# Fitting a nanobody to a GspE N-terminal domain

This site asks a binder to cover greasy methionine, valine, isoleucine and leucine side chains while accommodating the charged and polar groups around them. It is mostly helical, with loops at its edges, and belongs to a type II secretion system protein GspE N-terminal domain-containing protein from a Deltaproteobacteria bacterium. Every structure and every effect on binding described here is predicted by computation, not measured.

Target: MPSGAAARDPITPFDFAQFLLDREAIDAAQAAEIRRACEGERVPIGQLLMQSGMLSVRQIMHVLELQADAPTEKFGQLAVRCGYISMRQLEDGLGMQQRTRRHAIEVVSRMGLLRPDQLVELSVAYVALLELTLAT

Starting nanobody: QVQLQESGGGLVQPGGSLRLSCAASGSVSSIFISGWYRQAPGKQRELVAAIMNIGSTYYADSVKGRFTISRDNAKNTVYLQMNSLKPEDTAVYYCTARVISTSTLYWGQGTQVTVSS

Structure prediction before any mutation:
Amino acid sequence: MPSGAAARDPITPFDFAQFLLDREAIDAAQAAEIRRACEGERVPIGQLLMQSGMLSVRQIMHVLELQADAPTEKFGQLAVRCGYISMRQLEDGLGMQQRTRRHAIEVVSRMGLLRPDQLVELSVAYVALLELTLAT
Amino acid sequence: QVQLQESGGGLVQPGGSLRLSCAASGSVSSIFISGWYRQAPGKQRELVAAIMNIGSTYYADSVKGRFTISRDNAKNTVYLQMNSLKPEDTAVYYCTARVISTSTLYWGQGTQVTVSS
Repeated sequence: MPSGAAARDPITPFDFAQFLLDREAIDAAQAAEIRRACEGERVPIGQLLMQSGMLSVRQIMHVLELQADAPTEKFGQLAVRCGYISMRQLEDGLGMQQRTRRHAIEVVSRMGLLRPDQLVELSVAYVALLELTLAT
Repeated sequence: QVQLQESGGGLVQPGGSLRLSCAASGSVSSIFISGWYRQAPGKQRELVAAIMNIGSTYYADSVKGRFTISRDNAKNTVYLQMNSLKPEDTAVYYCTARVISTSTLYWGQGTQVTVSS
């Protein structure tokens, strides 16, 4: 793979460990350690909504088709526009996703791999990036 | 960038079987969802089957029970096993994939499937 997980320009990284690795804040061994500690850290919003019974696989594919034609549109907003979920259901899914992201950041914090100010800065940047894509 | 390469198409008699493969290469970290579309001459492209990284699947009503989608994550390859083929299945079949690390929906070049007596 040309740059490991770096097939994401301008894209959301695969997980927080990969984001930190791409930013050279950690090395590959540290990334592997974080991933082992964070089993299940990344659950895309479409997957969360599908597992909650709010979207089908067909509906996910349709929203992805629409997003391909409008790449700056967020997955959840398109799903609401299609009438597949309500705004409330989207908010619930985003809340679940946010709690999952906080777990990964807490794990990195406990491992002491980064200075606190560095971790805060990188965490804010990571969350901002996640809001652009389905991978959030 | 990701490249998708389909293979396994061809000419087959009604009732026959084919297995399509879609190999992903390039800047691939992981696939969130993959799909197979088909387009017959003069018709709109339609979604035939899809599979998520967690194993959940979709099949169009016209192929349920005859087609099976599967994935080999180690090879970044998705398969479409097509059994009990009918003339109505004649089309160019395209694979698609969305990787978690990109917002891009990638498409293959297409492989022809022709079901004829």

Numbering is sequential along each chain, with no antibody scheme applied. In the starting model, the binder's Phe32, Met52 and Ile54 cover the target surface around Gln47, Met50 and Ile60. Binder residues Ile33, Tyr37, Leu47 and Ala50 surround target Met61. Each round mutates the reference, which is the best design so far.

## Round 1: S29K + S101K

The variant scores below the reference. Binder Ser29 in CDR1 and Ser101 in CDR3 have no persistent contact with the target, and with lysines in their place the complex cannot be modelled reliably. Added length or positive charge may be unwelcome, but the contacts do not explain the loss.

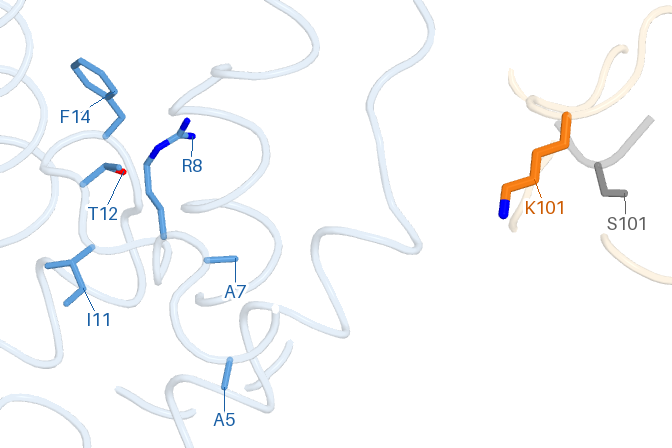
S101K near target Ile11, Thr12 and Phe14, with the old side chain in gray, the new one in orange and target residues in blue. Only one of the repeated predictions is pictured each time, with dashes for its possible hydrogen bonds; some don't hold up in repeat predictions, and the text doesn't count them.

## Round 2: N53D + Y58W

This CDR2 pair is predicted to be strongly deleterious. Binder Asn53 only grazes target Gln47, while Tyr58 lies against target Val57 and Arg58. The variant has no dependable placement, so its contacts are unknown. The larger tryptophan ring could crowd the helix, or the aspartate could leave a charge without a partner.

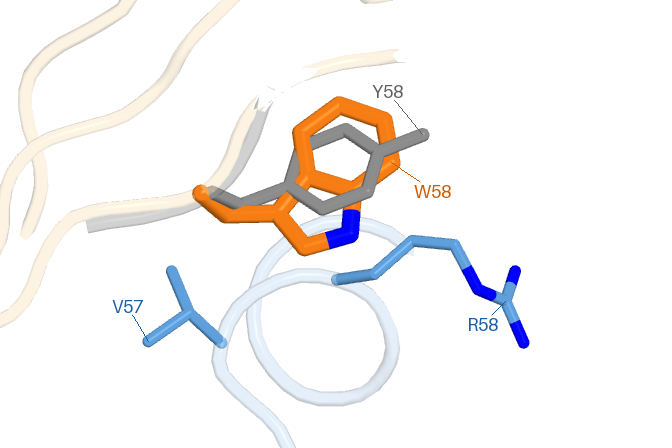
Y58W beside target Val57 and Arg58, with the variant laid onto the reference pose.

## Round 3: I33M + M52G

The design is predicted to bind much worse, and its position on the target becomes uncertain. Binder Ile33 rests on target Met61, and binder Met52 spans target Gln47, Met50, Val57 and Ile60. Glycine removes that broad nonpolar cover, a plausible cause, although the simultaneous change at position 33 may contribute.

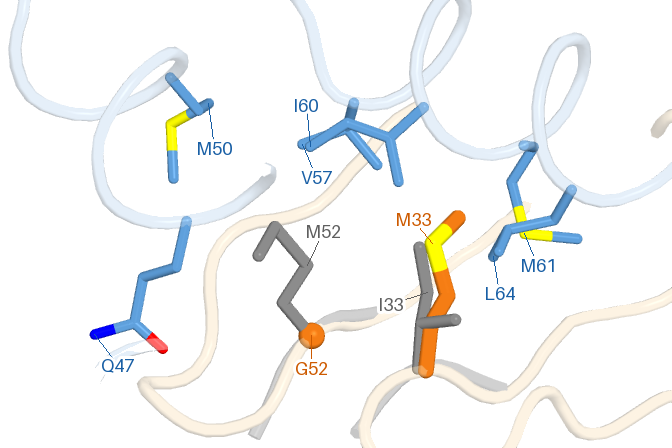
I33M and M52G near target Met50, Val57, Ile60 and Met61, with the variant laid onto the reference pose.

## Round 4: G26L + S101M

The combination is predicted to be neutral and is not kept. Binder position 26 in CDR1 makes no lasting contact as glycine or leucine. Met101 reaches target Phe14 and Arg42, which the serine does not, but the pose shifts and binder Ser56 loses target Met50. A gain at one edge may be offset at another.

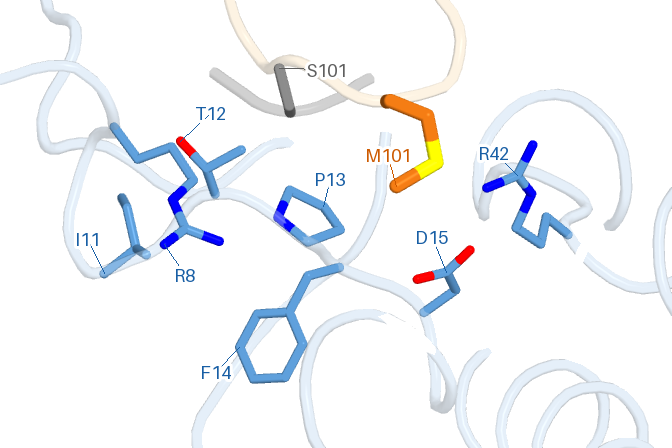
S101M with target residues including Pro13, Phe14 and Arg42.

## Round 5: G35H + S101A

This variant scores far below the reference and yields no trustworthy complex. Binder Gly35, at the end of CDR1, just brushes target Met61, while Ser101 has no regular partner. A histidine ring may not fit where glycine leaves room for the target's methionine, though the effect of the alanine is not separated.

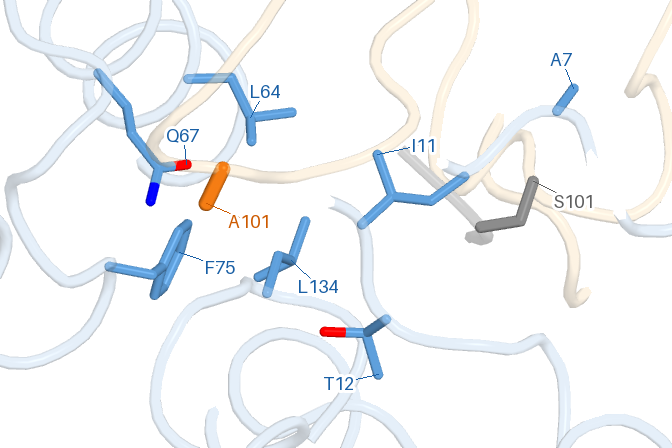
S101A with target Ile11, Thr12, Leu64 and Gln67, the variant laid onto the reference pose.

## Round 6: S101I + S103H

Together these mutations are predicted to be deleterious. Neither CDR3 serine holds the target in the reference, and the variant's binding mode is unresolved. Altered loop shape is possible, but no particular contact accounts for the result.

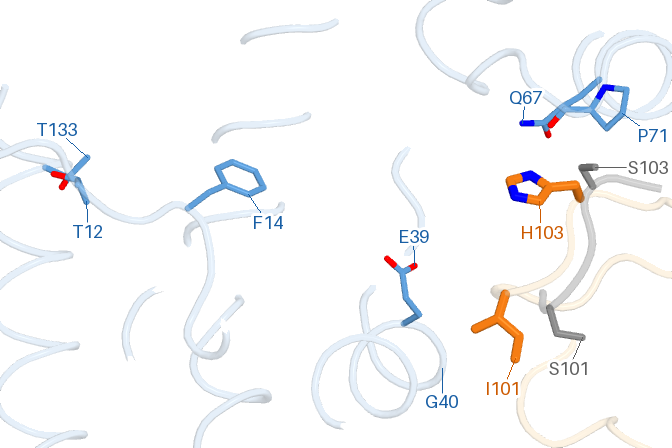
S101I and S103H with target residues including Phe14, Gln67 and Pro71.

## Round 7: M52I + S103G

The predicted effect is strongly deleterious, with no credible docking. Isoleucine keeps binder position 52 hydrophobic, but its shorter, branched shape may not follow the surface from target Gln47 to Ile60 as methionine does. That reading agrees with round 3. However, glycine replacing the unengaged Ser103 could also loosen CDR3.

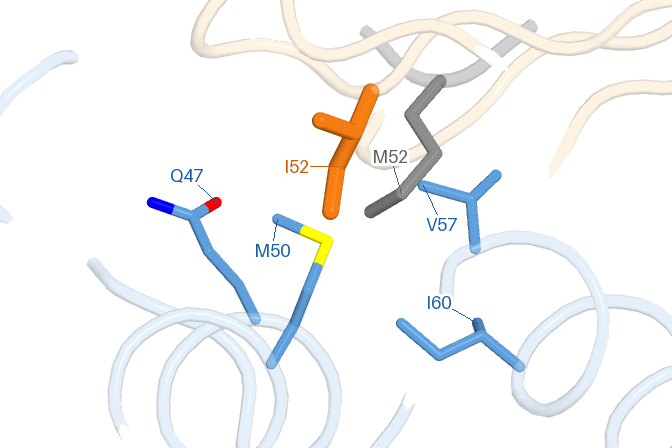
M52I among target Gln47, Met50, Val57 and Ile60.

## Round 8: S29A + R98G

The variant scores level with the reference, which stays. Binder position 29 remains unengaged. In CDR3, Arg98 lies along target Leu64 and hydrogen-bonds to Gln67, whereas glycine only skims Leu64. As the pose shifts, binder Ile33 gains target Ile60, and binder Leu105 gains Met61 and Leu64. This nonpolar contact may compensate for the missing arginine.

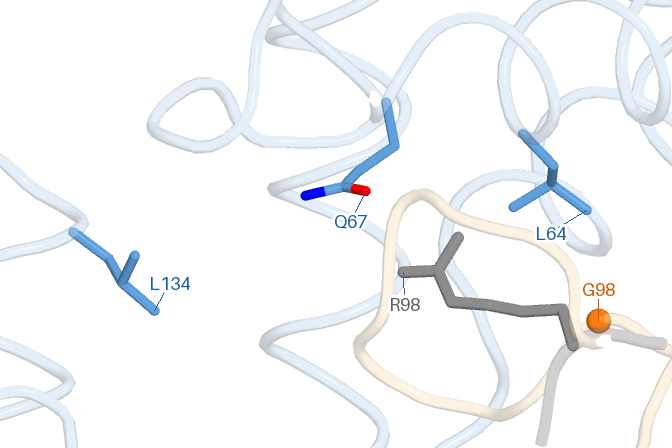
R98G near target Leu64 and Gln67.

## Round 9: F32L + L105D

This design is predicted to bind far worse, and no reliable arrangement emerges. Binder Phe32 in CDR1 covers target Pro44, Gln47 and Ile60, a surface that leucine may fill less well. Binder Leu105 in CDR3 sits against target Glu65, where an aspartate would bring like charges together. Either mutation could explain the drop.

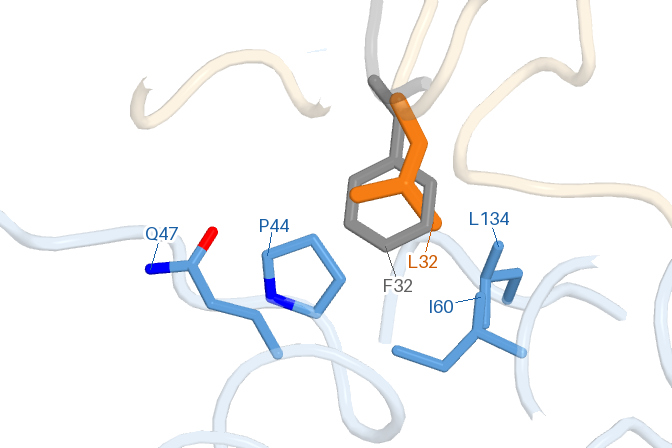
F32L near target Pro44, Gln47 and Ile60, with the variant laid onto the reference pose.

## Round 10: G26Y + N53V

The predicted effect is neutral, so neither mutation is carried forward. Binder Tyr26 finds no stable partner, and Val53 grazes target Gln47 just as the asparagine does. Binder Ser101 picks up target Phe14 without evident benefit. Positions 26 and 53 appear peripheral, at least with these uncharged side chains.

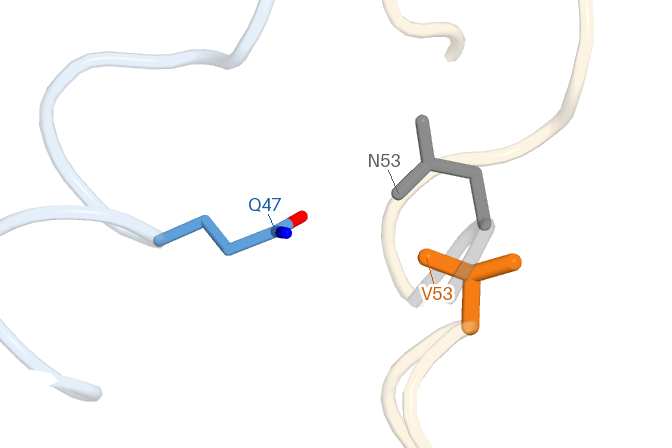
N53V beside target Gln47.

## Round 11: V28K + I100V

The pair scores below the reference and leaves the binding mode in doubt. Binder Val28 in CDR1 has no steady partner, while Ile100 in CDR3 leans on target Phe14. Shortening the isoleucine could weaken that contact, or the lysine could disturb CDR1.

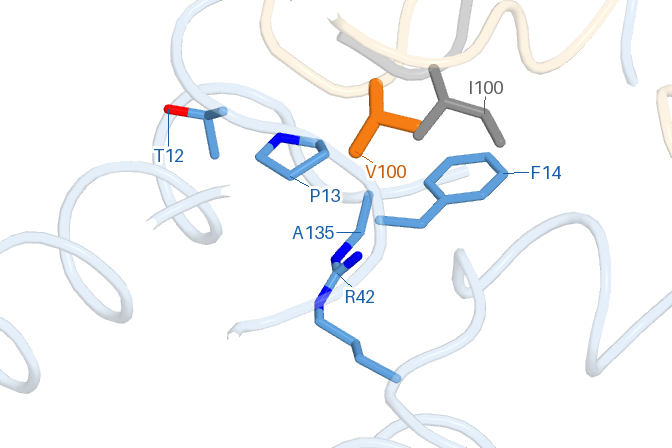
I100V with target Pro13, Phe14 and Arg42.

## Round 12: Y58F + S103F

These mutations are predicted to be highly deleterious, and the complex is too uncertain to read. Binder position 58 keeps its ring but loses its hydroxyl beside target Val57 and Arg58. The unengaged Ser103 becomes a bulky aromatic. Lost polarity near the arginine and crowding in CDR3 are both possible causes.

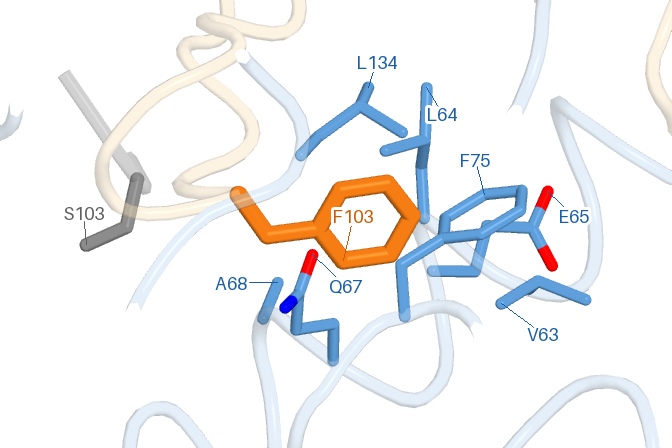
S103F near target Leu64, Gln67 and Ala68, with the variant laid onto the reference pose.

## Round 13: Y58D + T102S

The variant scores above the reference and replaces it, carrying both mutations forward. Binder Asp58 keeps the tyrosine's contacts with target Val57 and Arg58 and adds a salt bridge to that arginine. Position 102 in CDR3 stays unengaged. The pose shifts, bringing binder Ser103 against target Gln67 and binder Leu105 against Leu64. Charge pairing, which neither tryptophan nor phenylalanine offers, is the likeliest explanation, though Ser102 may help reposition the loop.

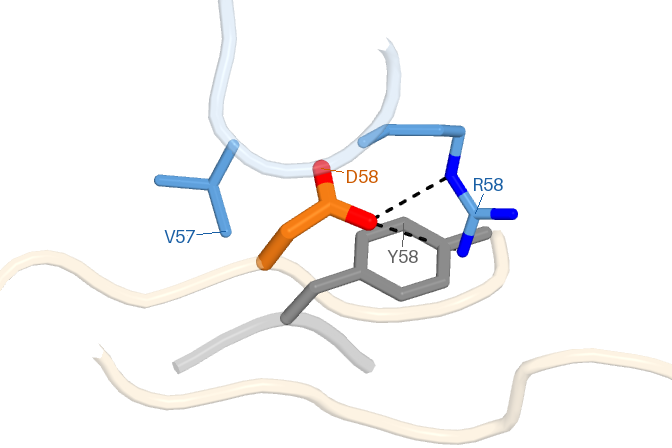
Y58D beside target Val57 and Arg58.

## Round 14: D58N + T96V

This variant is predicted to bind worse than the new reference, so Asp58 and Thr96 stay. Binder Asn58 still meets target Val57 and Arg58, but the salt bridge becomes a hydrogen bond. Position 96 in CDR3 only brushes target Met61 with either side chain. Framework Tyr37 also loses its hydrogen bond to target Glu65. The result supports a role for the negative charge without isolating it.

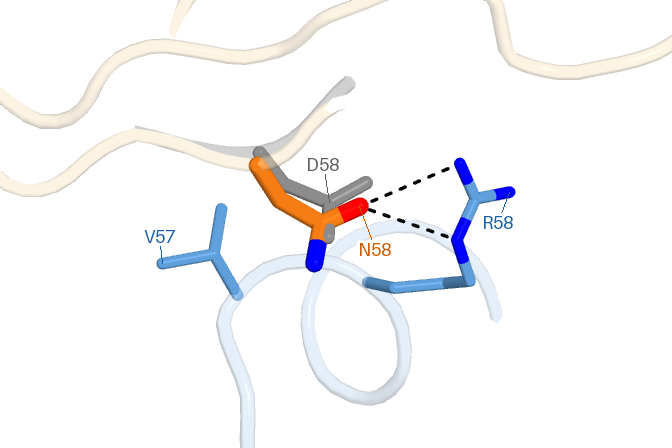
D58N next to target Val57 and Arg58.

## Round 15: S34V + S103R

The pair is predicted to be beneficial, and both mutations enter the reference. Binder Ser103, by now touching target Gln67 and Pro71, becomes an arginine that stays against Gln67 and hydrogen-bonds to the Pro71 backbone. Its long, flexible donor may suit this loop better than histidine, glycine or phenylalanine, although those were tried with other partners on the starting design.

Binder position 34 in CDR1 has no consistent target contact, so any contribution from valine is probably indirect. Binder Phe32 regains target Ile60, while binder Ala50 loses Met61.

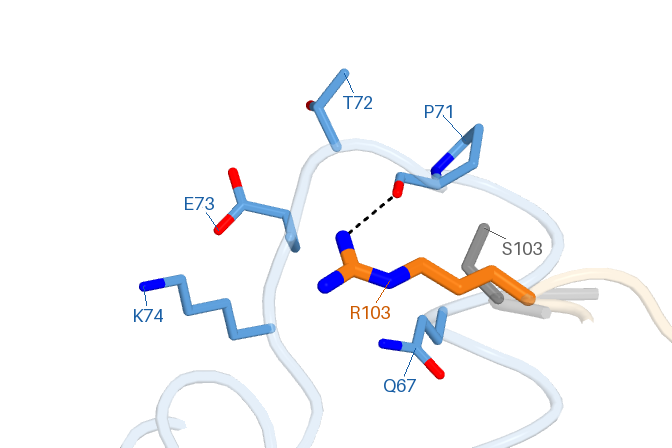
S103R with target Gln67, Pro71, Thr72, Glu73 and Lys74.

## The final design

The best design overall carries S34V + Y58D + T102S + S103R. It scores far above the start, and its modelled interface is of moderate confidence.

Final nanobody: QVQLQESGGGLVQPGGSLRLSCAASGSVSSIFIVGWYRQAPGKQRELVAAIMNIGSTDYADSVKGRFTISRDNAKNTVYLQMNSLKPEDTAVYYCTARVISSRTLYWGQGTQVTVSS

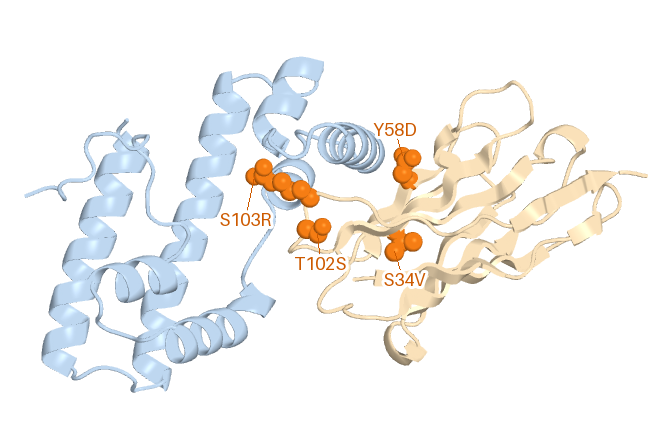
The whole final complex, with the target in pale blue, the binder in pale orange and side chains that differ from the start as orange spheres.

## What this target wants from a binder

The predictions favor a nonpolar core over the target's helices. Binder Phe32 supplies an aromatic ring for target Pro44, Gln47, Ile60 and Leu64. Flexible Met52, with Ile54 beside it, covers the patch around target Met50. Binder Ile33, Tyr37, Leu47 and Leu105 enclose target Met61, with Tyr37 also hydrogen-bonding to Glu65.

At the rim, they favor matched polar groups: aspartate at binder position 58 for target Arg58, and arginine at 103 for the target's Pro71 backbone. Binder Arg98 appears replaceable when other contacts compensate, and the larger side chains tried at 26 bring no predicted gain.

They argue against shrinking Phe32 or Ile100, replacing Met52, adding bulk at Gly35, placing an acid at 105 near target Glu65, or using tryptophan, phenylalanine or asparagine at 58. Because every mutation comes paired with another, each preference is an inference.